Biochemist: What stands out at this site is a loop phenylalanine with an aspartate right beside it, greasy ring next to negative charge. The target is methylated-DNA–[protein]-cysteine S-methyltransferase from Clostridium, an enzyme that repairs alkylated DNA, and the binder is a 75-residue minibinder.
Target sequence: MKKYIGYLDTDFGIIEIKGTKDYITHISFVEEIKEELENENIKLCKRELKEYLNGKRKKFTVKIEFLEGTEFRKKVWEEVYKIPYGETKTYKDIAKAIGNEKASRAVGGAINKNPICIIVGCHRVLGSNNKLIGYAYGLNLKKELLNIENKGALYE
Starting binder: SEVARLERAFDRALASGDFARIRRAYLALLRAYLREKMDQGARDARLALRSALPREQFDQLREDARRVREEVRRE

Computed backbone of the complex, before any changes:
């Protein structure tokens, strides 16, 4: 399976994007830029992420795929993916949606392992009373992503 | 520790508003974070600069940071 990789240096950090021929499979914040090997999907993903971070895109058109993860984790990521731009859900909401409302802690673990940040909007999942409990890339970045979406929602 | 000392120097530099001082403190701290694989620290420092600096100064430091990343990578 041929793998493609690209990097996007943004105001918020360096984003590494990985994909296959047809799908984006990983988006993460990193601190090292390595050699790129882009295809059309990587290029599209970079363009759409740049637009999103500048407050000019609310929906992504690039196609994604969860290559790895347990069935439980994939169910969680699919529910998180459904959360619209500018909206939030709680960990309990996600646990209920996947049919296991007692699994909020396990849901948190799965969300922390989200392979495709931003597009699969784990920054949109909050604790009770809208508390910022955790984020794979730090709470300050989670706040910044939420701030982007709040401004974007206001300027519809 | 060395990182903690550099973090305090960075915080003081930010409070000073002196760009030359901020630049020196940031690049020293970033270098230490990269060597120690402290990615969260590096992200937080970038976000602090973004909120504190005018666009031109922030962009200059992003360019300087690229050079530092290359230097550390070659080590």
């Amino acid at each position: 399976m041929k793998k493609y990789i690209g990097y996007l240096d943004t105001d918020f950090g360096i984003i590494e994007i990985k994909g296959t021929k047809d799908y984006i499979t990983h988006i993460s914040f990193v601190e090292e830029i390595k050699e790129e090997l882009e295809n059309e999907n990587i290029k599209l993903c970079k363009r759409e992420l740049k637009e999103y971070l500048n407050g000019k895109r609310k929906k992504f058109t690039v196609k994604i795929e969860f290559l790895e993860g347990t069935e439980f984790r994939k169910k969680v990521w699919e529910e998180v993916y459904k959360i619209p731009y500018g909206e939030t859900k709680t960990y309990k909401d996600i646990a209920k949606a996947i049919g296991n409302e007692k699994a909020s802690r396990a849901v948190g673990g799965a969300i922390n392992k989200n392979p495709i940040c931003i597009i699969v909007g784990c920054h949109r999942v909050l604790g009770s009373n809208n508390k910022l409990i955790g984020y794979a890339y730090g709470l300050n970045l989670k706040k910044e992503l939420l701030n982007i979406e709040n401004k974007g929602a206001l300027y519809e | 520790s060395e990182v903690a000392r550099l973090e305090r120097a960075f915080d003081r530099a930010l409070a000073s508003g002196d760009f030359a001082r901020i630049r020196r403190a940031y690049l020293a701290l970033l270098r230490a974070y990269l060597r120690e694989k402290m990615d969260q620290g590096a992200r937080d420092a970038r976000l602090a600069l973004r909120s504190a600096l005018p666009r031109e100064q922030f962009d200059q430091l992003r360019e300087d940071a690229r050079r530092v990343r290359e230097e550390v990578r070659r080590e």

Structural biologist: That pair is D11 and F12 of the target. Around it lie more acids, D9, E31, E32 and E144, plus a patch formed by F29, Y137, G138, N140 and L141. The binder lays helices 3 and 4 across all this. Keep in mind that the structures and every verdict on binding here are computed; nothing was measured at the bench.

Biochemist: Then take the starting design as the reference. The first mutant combines D39V, R50K and Q57E. D39 packs against target E31, R50 packs on D11 and F12 and forms salt bridges with D11 and E144, and Q57 has no steady contact. What happens?

Structural biologist: Predicted affinity falls sharply, so the reference stays. V39 still packs on E31, and K50 still packs on D11 and F12 but loses both salt bridges. That loss may contribute, though three swaps came together and none can be singled out.

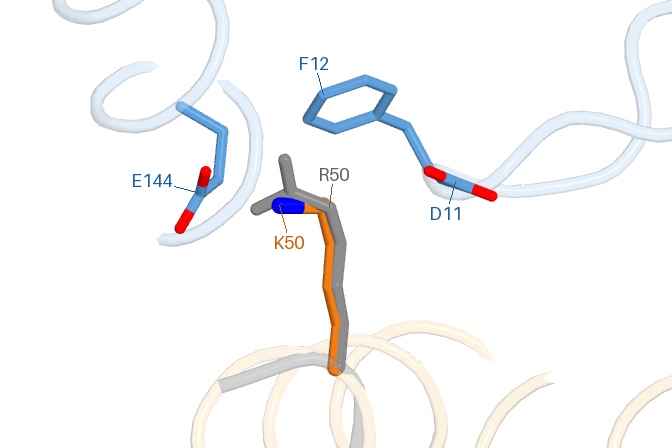
Close-up of R50K near target residues D11, F12 and E144, with the old side chain gray, the new one orange and the target blue. Only one of the repeated predictions is pictured each time, with dashes for its possible hydrogen bonds; the text follows the consensus of the predictions, so the two can differ.

Biochemist: Suppose D39V comes with S51H instead. S51 touches nothing steadily, and D39 packs on target E31.

Structural biologist: This mutant is a poorer predicted binder, and the reference is unchanged. V39 keeps its packing, and H51 even gains an H-bond to target E144. The contacts don't explain the drop.

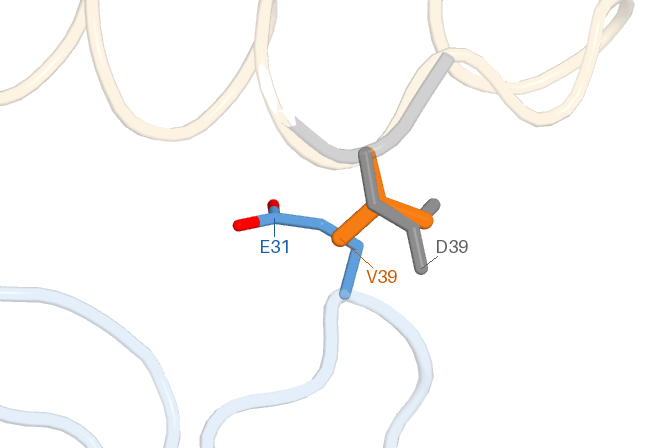
Close-up of D39V beside target residue E31.

Biochemist: Next, L34A with R46K. L34 only grazes target E31. R46 does much more: a salt bridge with D9, an H-bond to the backbone of T10, and packing on F12 and G13.

Structural biologist: The pair is computed to be strongly unfavorable and is dropped. Neither new side chain is placed with confidence. Lysine keeps the positive charge, so charge alone can't account for the result, and L34A may share the blame.

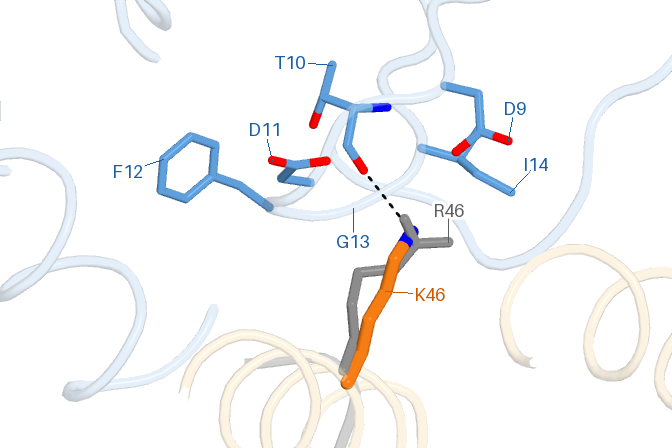
Close-up of R46K, with target residues including D9, T10, F12 and G13.

Biochemist: Now E36G, Q40V and R50K together. E36 has no steady contact, Q40 H-bonds to the backbone of target G138, and R50 has the packing and salt bridges described earlier.

Structural biologist: Predicted affinity rises, and this mutant becomes the new reference. V40 packs on G138 in place of the H-bond, while K50 keeps D11 and F12 but not the salt bridges. Elsewhere, R43 adds packing on target F29 and L141 and a salt bridge with E31. Those gains may outweigh the losses, but no single swap earns the credit.

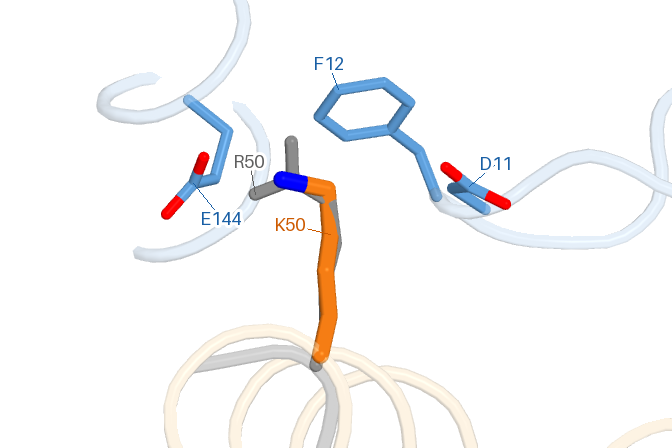
Close-up of R50K, with target residues D11, F12 and E144.

Biochemist: On that new reference, try D44Y and F58Y. D44 H-bonds to and packs on target N140; F58 packs on D11.

Structural biologist: Predicted affinity drops a long way, and the reference holds. Neither tyrosine has a trustworthy position. Y44 is much bulkier than aspartate and may not fit, but F58Y could be at fault as well.

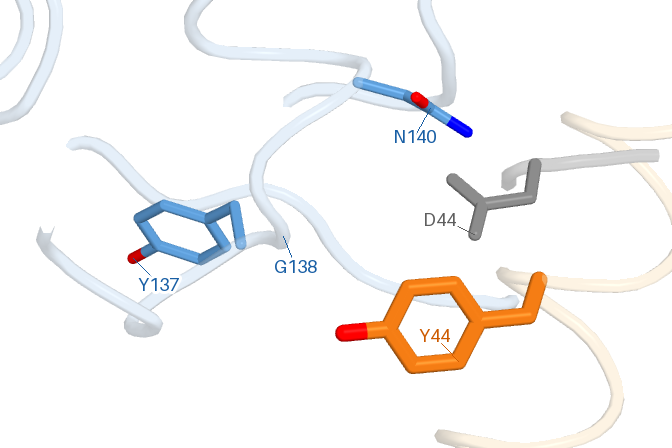
Close-up of D44Y, with target residues Y137, G138 and N140.

Biochemist: What about A42H, L47Y and R55Y? A42 packs on target E31, L47 on F12, N140, L141 and E144, and R55 forms a salt bridge with D11.

Structural biologist: It is a far poorer predicted binder, so nothing is carried forward. No new contact can be read reliably. R55Y gives up a positive charge facing an aspartate, and the other two swaps add bulk; any of these could hurt.

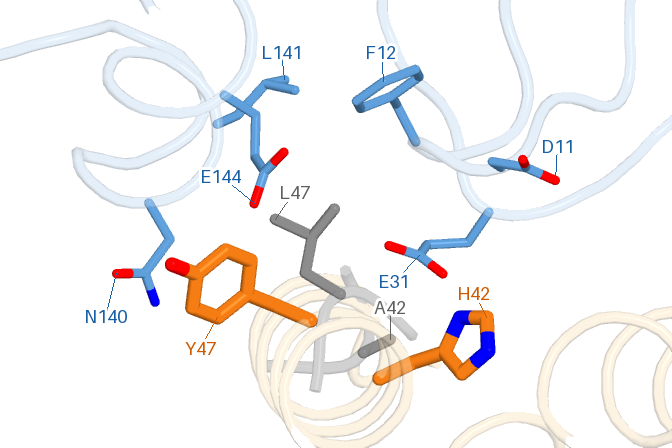
Close-up of L47Y and A42H, with target residues including F12, E31, N140 and L141.

Biochemist: Helix 4 has a run of arginines. This mutant has R62Y, R66H and R73Y. R62 bridges target D9 and D11, H-bonds to the backbone of D9 and packs on T10; R66 bridges D9; R73 packs on E32.

Structural biologist: The result is strongly unfavorable by computation, and the reference remains. The new side chains have no dependable placement. The likely reason is lost positive charge opposite target acids, though the three losses can't be separated.

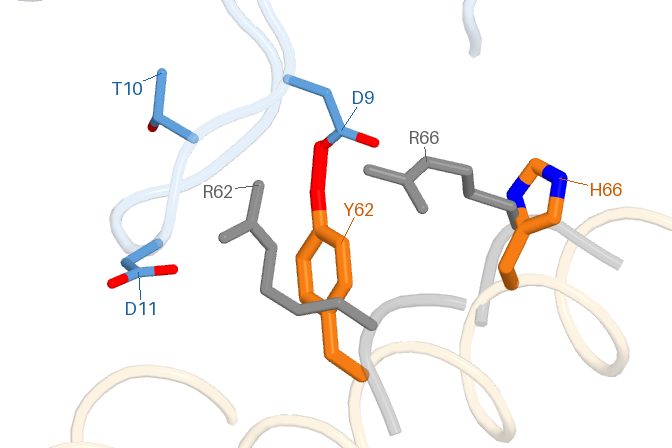
Close-up of R62Y and R66H, with target residues D9, T10 and D11.

Biochemist: Back to helix 3, with D39Y, V40L and R46M. D39 packs on target E31, V40 on G138, and R46 holds D9, T10, F12 and G13 as before.

Structural biologist: Predicted affinity falls heavily, and the swaps are discarded. Here the contacts are legible. Y39 still packs on E31, L40 shifts to Y137, and M46 keeps F12 and G13 but loses the D9 salt bridge and the T10 H-bond. Around them, A42 lets go of E31 and R69 of I14. An uncharged methionine can't answer D9, which probably matters, but it isn't isolated.

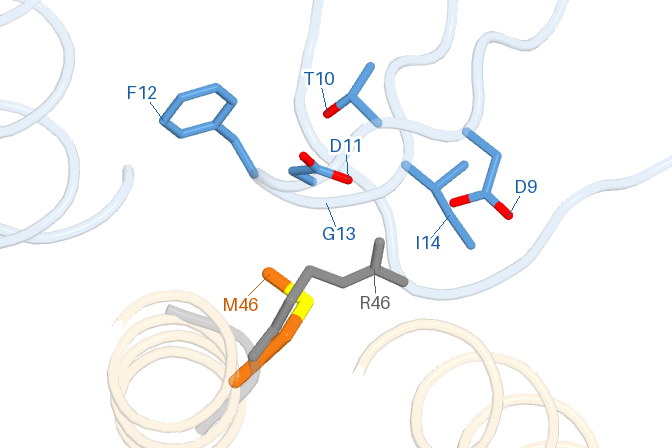
Close-up of R46M, with target residues including D9, T10, F12 and G13.

Biochemist: Consider R55D with R62T. R55 bridges target D11; R62 bridges D9 and D11, H-bonds to the D9 backbone and packs on T10.

Structural biologist: This one is a much worse predicted binder, and the reference stands. The new residues can't be placed confidently. R55D sets a negative charge where a positive one met D11, so repulsion is a fair inference, with R62T removing a second positive charge.

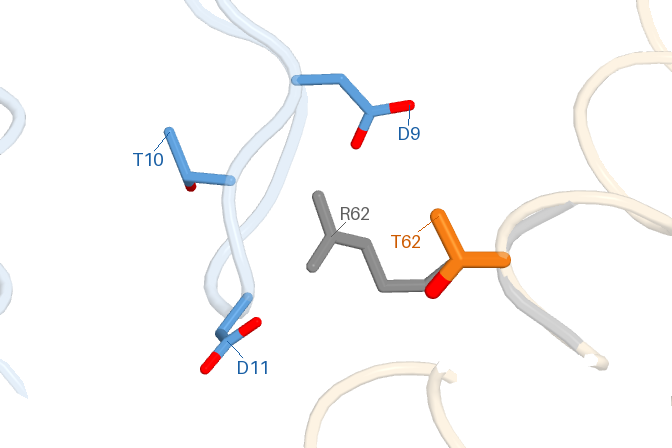
R62T laid onto the earlier design's pose, with target residues D9, T10 and D11.

Biochemist: And R46E with L47Y? R46 bridges target D9, H-bonds to the T10 backbone and packs on F12 and G13, while L47 packs on F12, N140, L141 and E144.

Structural biologist: Again a large predicted loss, and no change of reference. Neither position gives a reliable contact. Glutamate would bring like charge towards D9, a plausible cause, but L47Y changes at the same time.

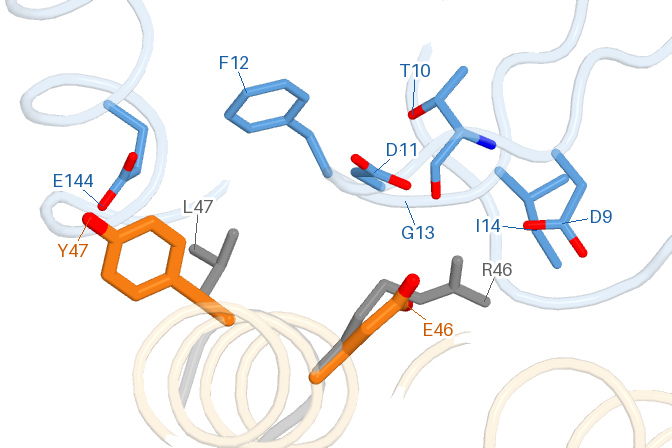
L47Y and R46E laid onto the earlier design's pose, with target residues including D9, F12, L141 and E144.

Biochemist: Here S51H returns, now with A15R. Neither A15, on helix 1, nor S51 has a steady target contact.

Structural biologist: The pair is computed to be favorable, and it becomes the reference. R15 still touches nothing. H51 H-bonds to and packs on target E144, which may help. Yet S51H also gained an H-bond there beside D39V, in a mutant that fared worse, so the benefit can't be pinned on it.

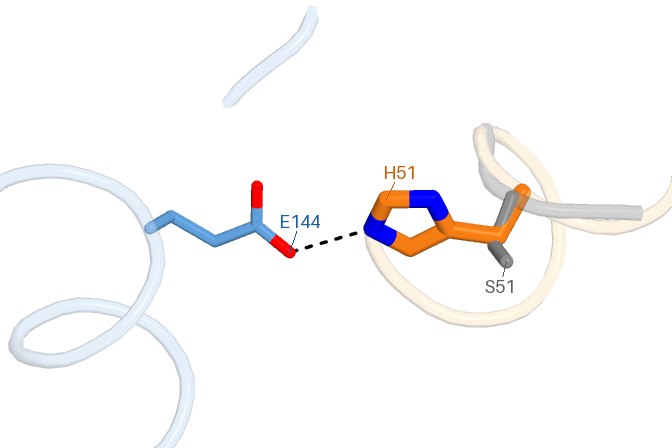
Close-up of S51H beside target residue E144.

Biochemist: With that as the reference, take R43W, R62L and R73S. R43 packs on target F29, Y137 and L141, bridges E31 and H-bonds to the Y137 backbone. R62 serves D9, D11 and T10, and R73 packs on E32.

Structural biologist: Predicted affinity plunges, and the reference is kept. None of the replacements has a credible pose. Three positive charges vanish from an acidic surface, the simplest explanation, although tryptophan's bulk might add to it.

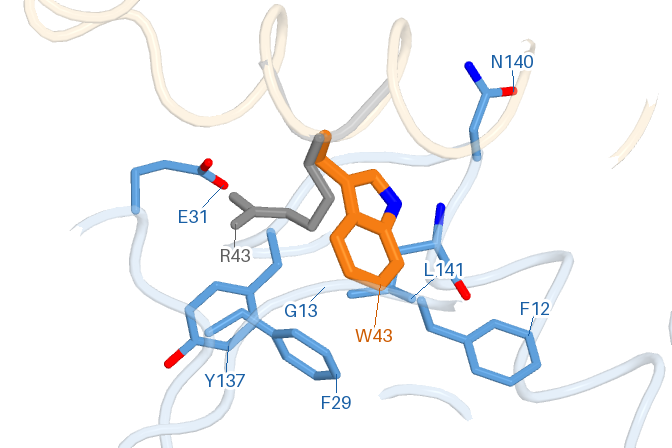
R43W laid onto the earlier design's pose, with target residues including F29, E31, Y137 and L141.

Biochemist: A milder set, perhaps: D39V, R43M and D44N. D39 packs on target E31, R43 has the contacts just listed, and D44 H-bonds to and packs on N140.

Structural biologist: Predicted affinity is essentially level, so the reference isn't replaced. V39 packs on V30 as well as E31. M43 keeps F29, Y137 and L141 but loses the salt bridge and H-bond, and N44 keeps both of its contacts. Shedding two negative charges near an acidic target may offset losing arginine's positive one.

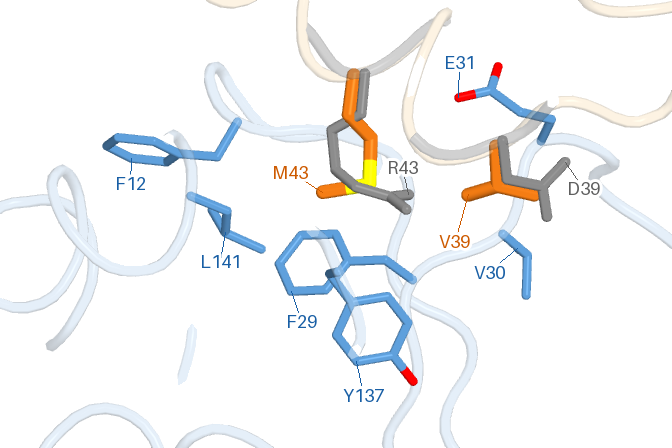
Close-up of R43M and D39V, with target residues including F29, V30, E31 and Y137.

Biochemist: Then an aromatic at 43: R43F, with L30Y and E70R. L30 and E70 have no steady contact, and R43 is as before.

Structural biologist: It is a far weaker predicted binder, and it goes no further. F43 packs on target F29 and Y137 but loses L141, the E31 salt bridge and the Y137 H-bond. Y30 gains an H-bond to E31, R70 nothing. Nearby, L34 and D39 come off E31, and L47 comes off F12. The lost charge and packing probably outweigh the gains, with no one swap to blame.

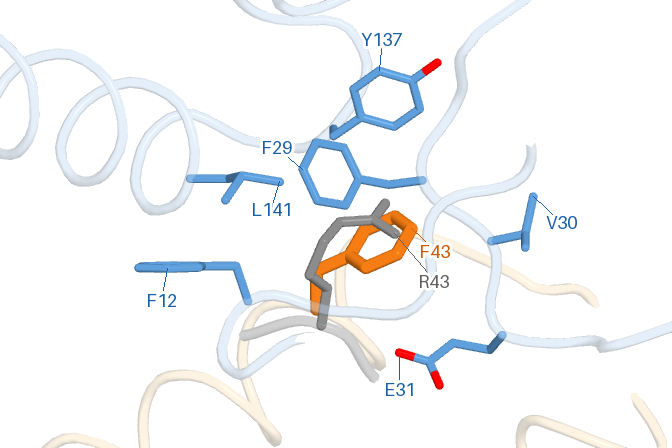
Close-up of R43F, with target residues including F29, V30, E31 and Y137.

Biochemist: Now polar replacements: R46Q, L47N and H51Q. R46 serves target D9, T10, F12 and G13; L47 packs on F12, N140, L141 and E144; H51 H-bonds to and packs on E144.

Structural biologist: The calculation is strongly against it, and the reference survives. No replacement is confidently positioned. Glutamine lacks arginine's charge and asparagine lacks leucine's greasy surface, so both are suspects.

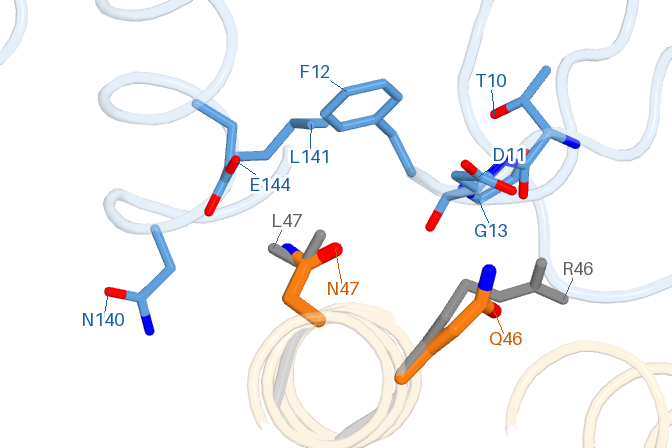
L47N and R46Q laid onto the earlier design's pose, with target residues including T10, F12, L141 and E144.

Biochemist: R43M again, this time with L47I. The old contacts are those of R43 and L47 already described.

Structural biologist: Predicted affinity falls steeply, leaving the reference as it was. M43 packs on target F29, Y137 and L141, just as in the level mutant. I47 keeps N140, L141 and E144 but loses F12. That lost packing is a reasonable suspect, but D39V and D44N are absent here and might have been compensating for R43M.

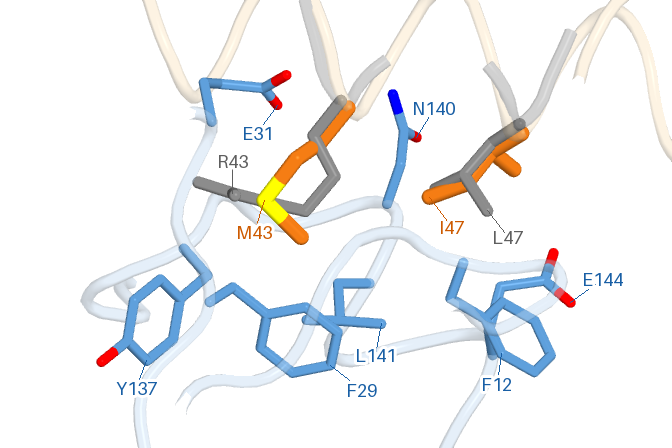
Close-up of R43M and L47I, with target residues including F12, F29, E31 and L141.

Biochemist: What if K50F and F58K trade characters? K50 packs on target D11 and F12; F58 packs on D11.

Structural biologist: The double swap is a drastically poorer predicted binder, and the reference stays put. Neither side chain is placed reliably. A lysine at 58 should suit D11 on charge alone, so the contacts don't really explain this result.

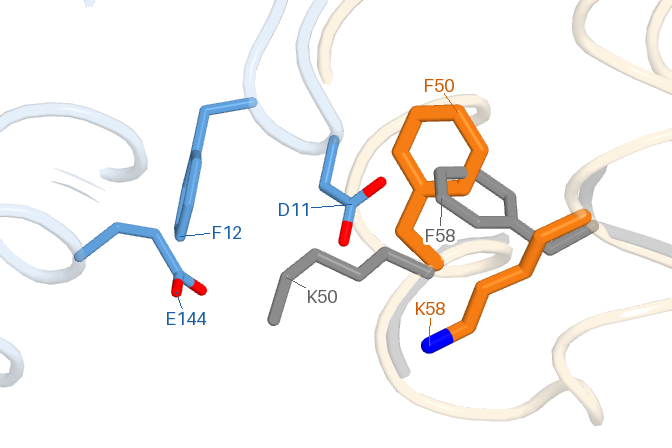
K50F and F58K laid onto the earlier design's pose, with target residues D11, F12 and E144.

Biochemist: And methionine in three places: L47M, F58M and R62M? L47 packs on target F12, N140, L141 and E144, F58 on D11, and R62 binds D9, D11 and T10.

Structural biologist: Computed as very unfavorable, and not adopted. No new contact is dependable. R62M removes a positive charge facing two aspartates, a likely contributor, though the other swaps can't be cleared.

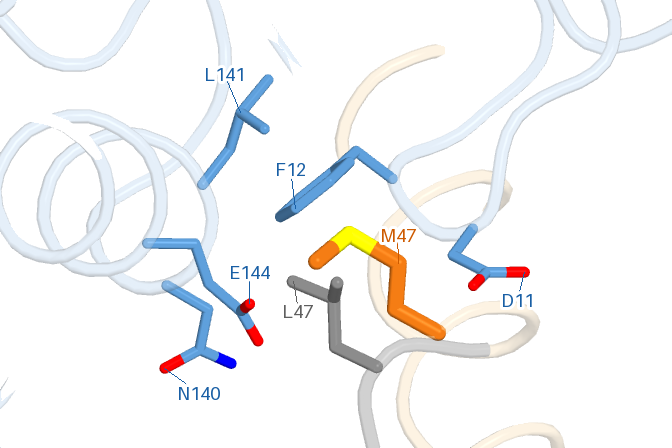
Close-up of L47M, with target residues including F12, N140, L141 and E144.

Biochemist: So which design is best overall?

Structural biologist: The reference set by A15R and S51H, which also carries E36G, Q40V and R50K. It is predicted to bind better than the start; whether it really binds is unknown.
Final design: SEVARLERAFDRALRSGDFARIRRAYLALLRAYLRGKMDVGARDARLALKHALPREQFDQLREDARRVREEVRRE

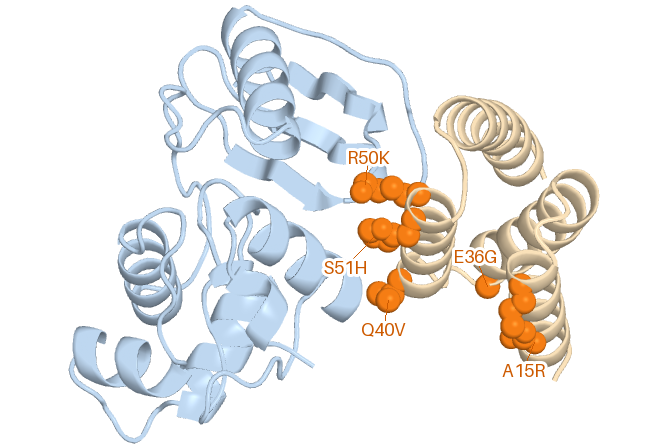
The whole final complex, target pale blue and binder pale orange, with side chains that differ from the start as orange spheres.

Biochemist: What does this target want from a binder?

Structural biologist: Above all, the predictions favor positive charge facing its acids. Arginine at 46 and 62 serves D9 and its neighbors, and every mutant that changed either fell far, even with lysine at 46. R55, R66 and R73 face acids too, and mutants losing them also fell. All of these swaps had company, so the pattern is stronger than any single case.

Biochemist: And the greasy part?

Structural biologist: Leucine at 47 suits F12, N140, L141 and E144; tyrosine, asparagine, isoleucine and methionine all appeared in much poorer mutants. Phenylalanine at 58 looks worth keeping on the same kind of evidence. At 43, arginine combines packing with charge. Methionine held level in one mutant and fell in another, while tryptophan and phenylalanine appeared only in steep falls.

Biochemist: Where is there room to move?

Structural biologist: Valine at 40, lysine at 50 and histidine at 51 all sit in the best design, though none was tested alone. D39V gave mixed results, and D44N was tolerated in the level mutant. What to avoid is acid opposite D9 or D11, loss of the arginines, and bulky or polar replacements at 47. D59 sits near D11 with like charge and was never varied, so it remains an open question.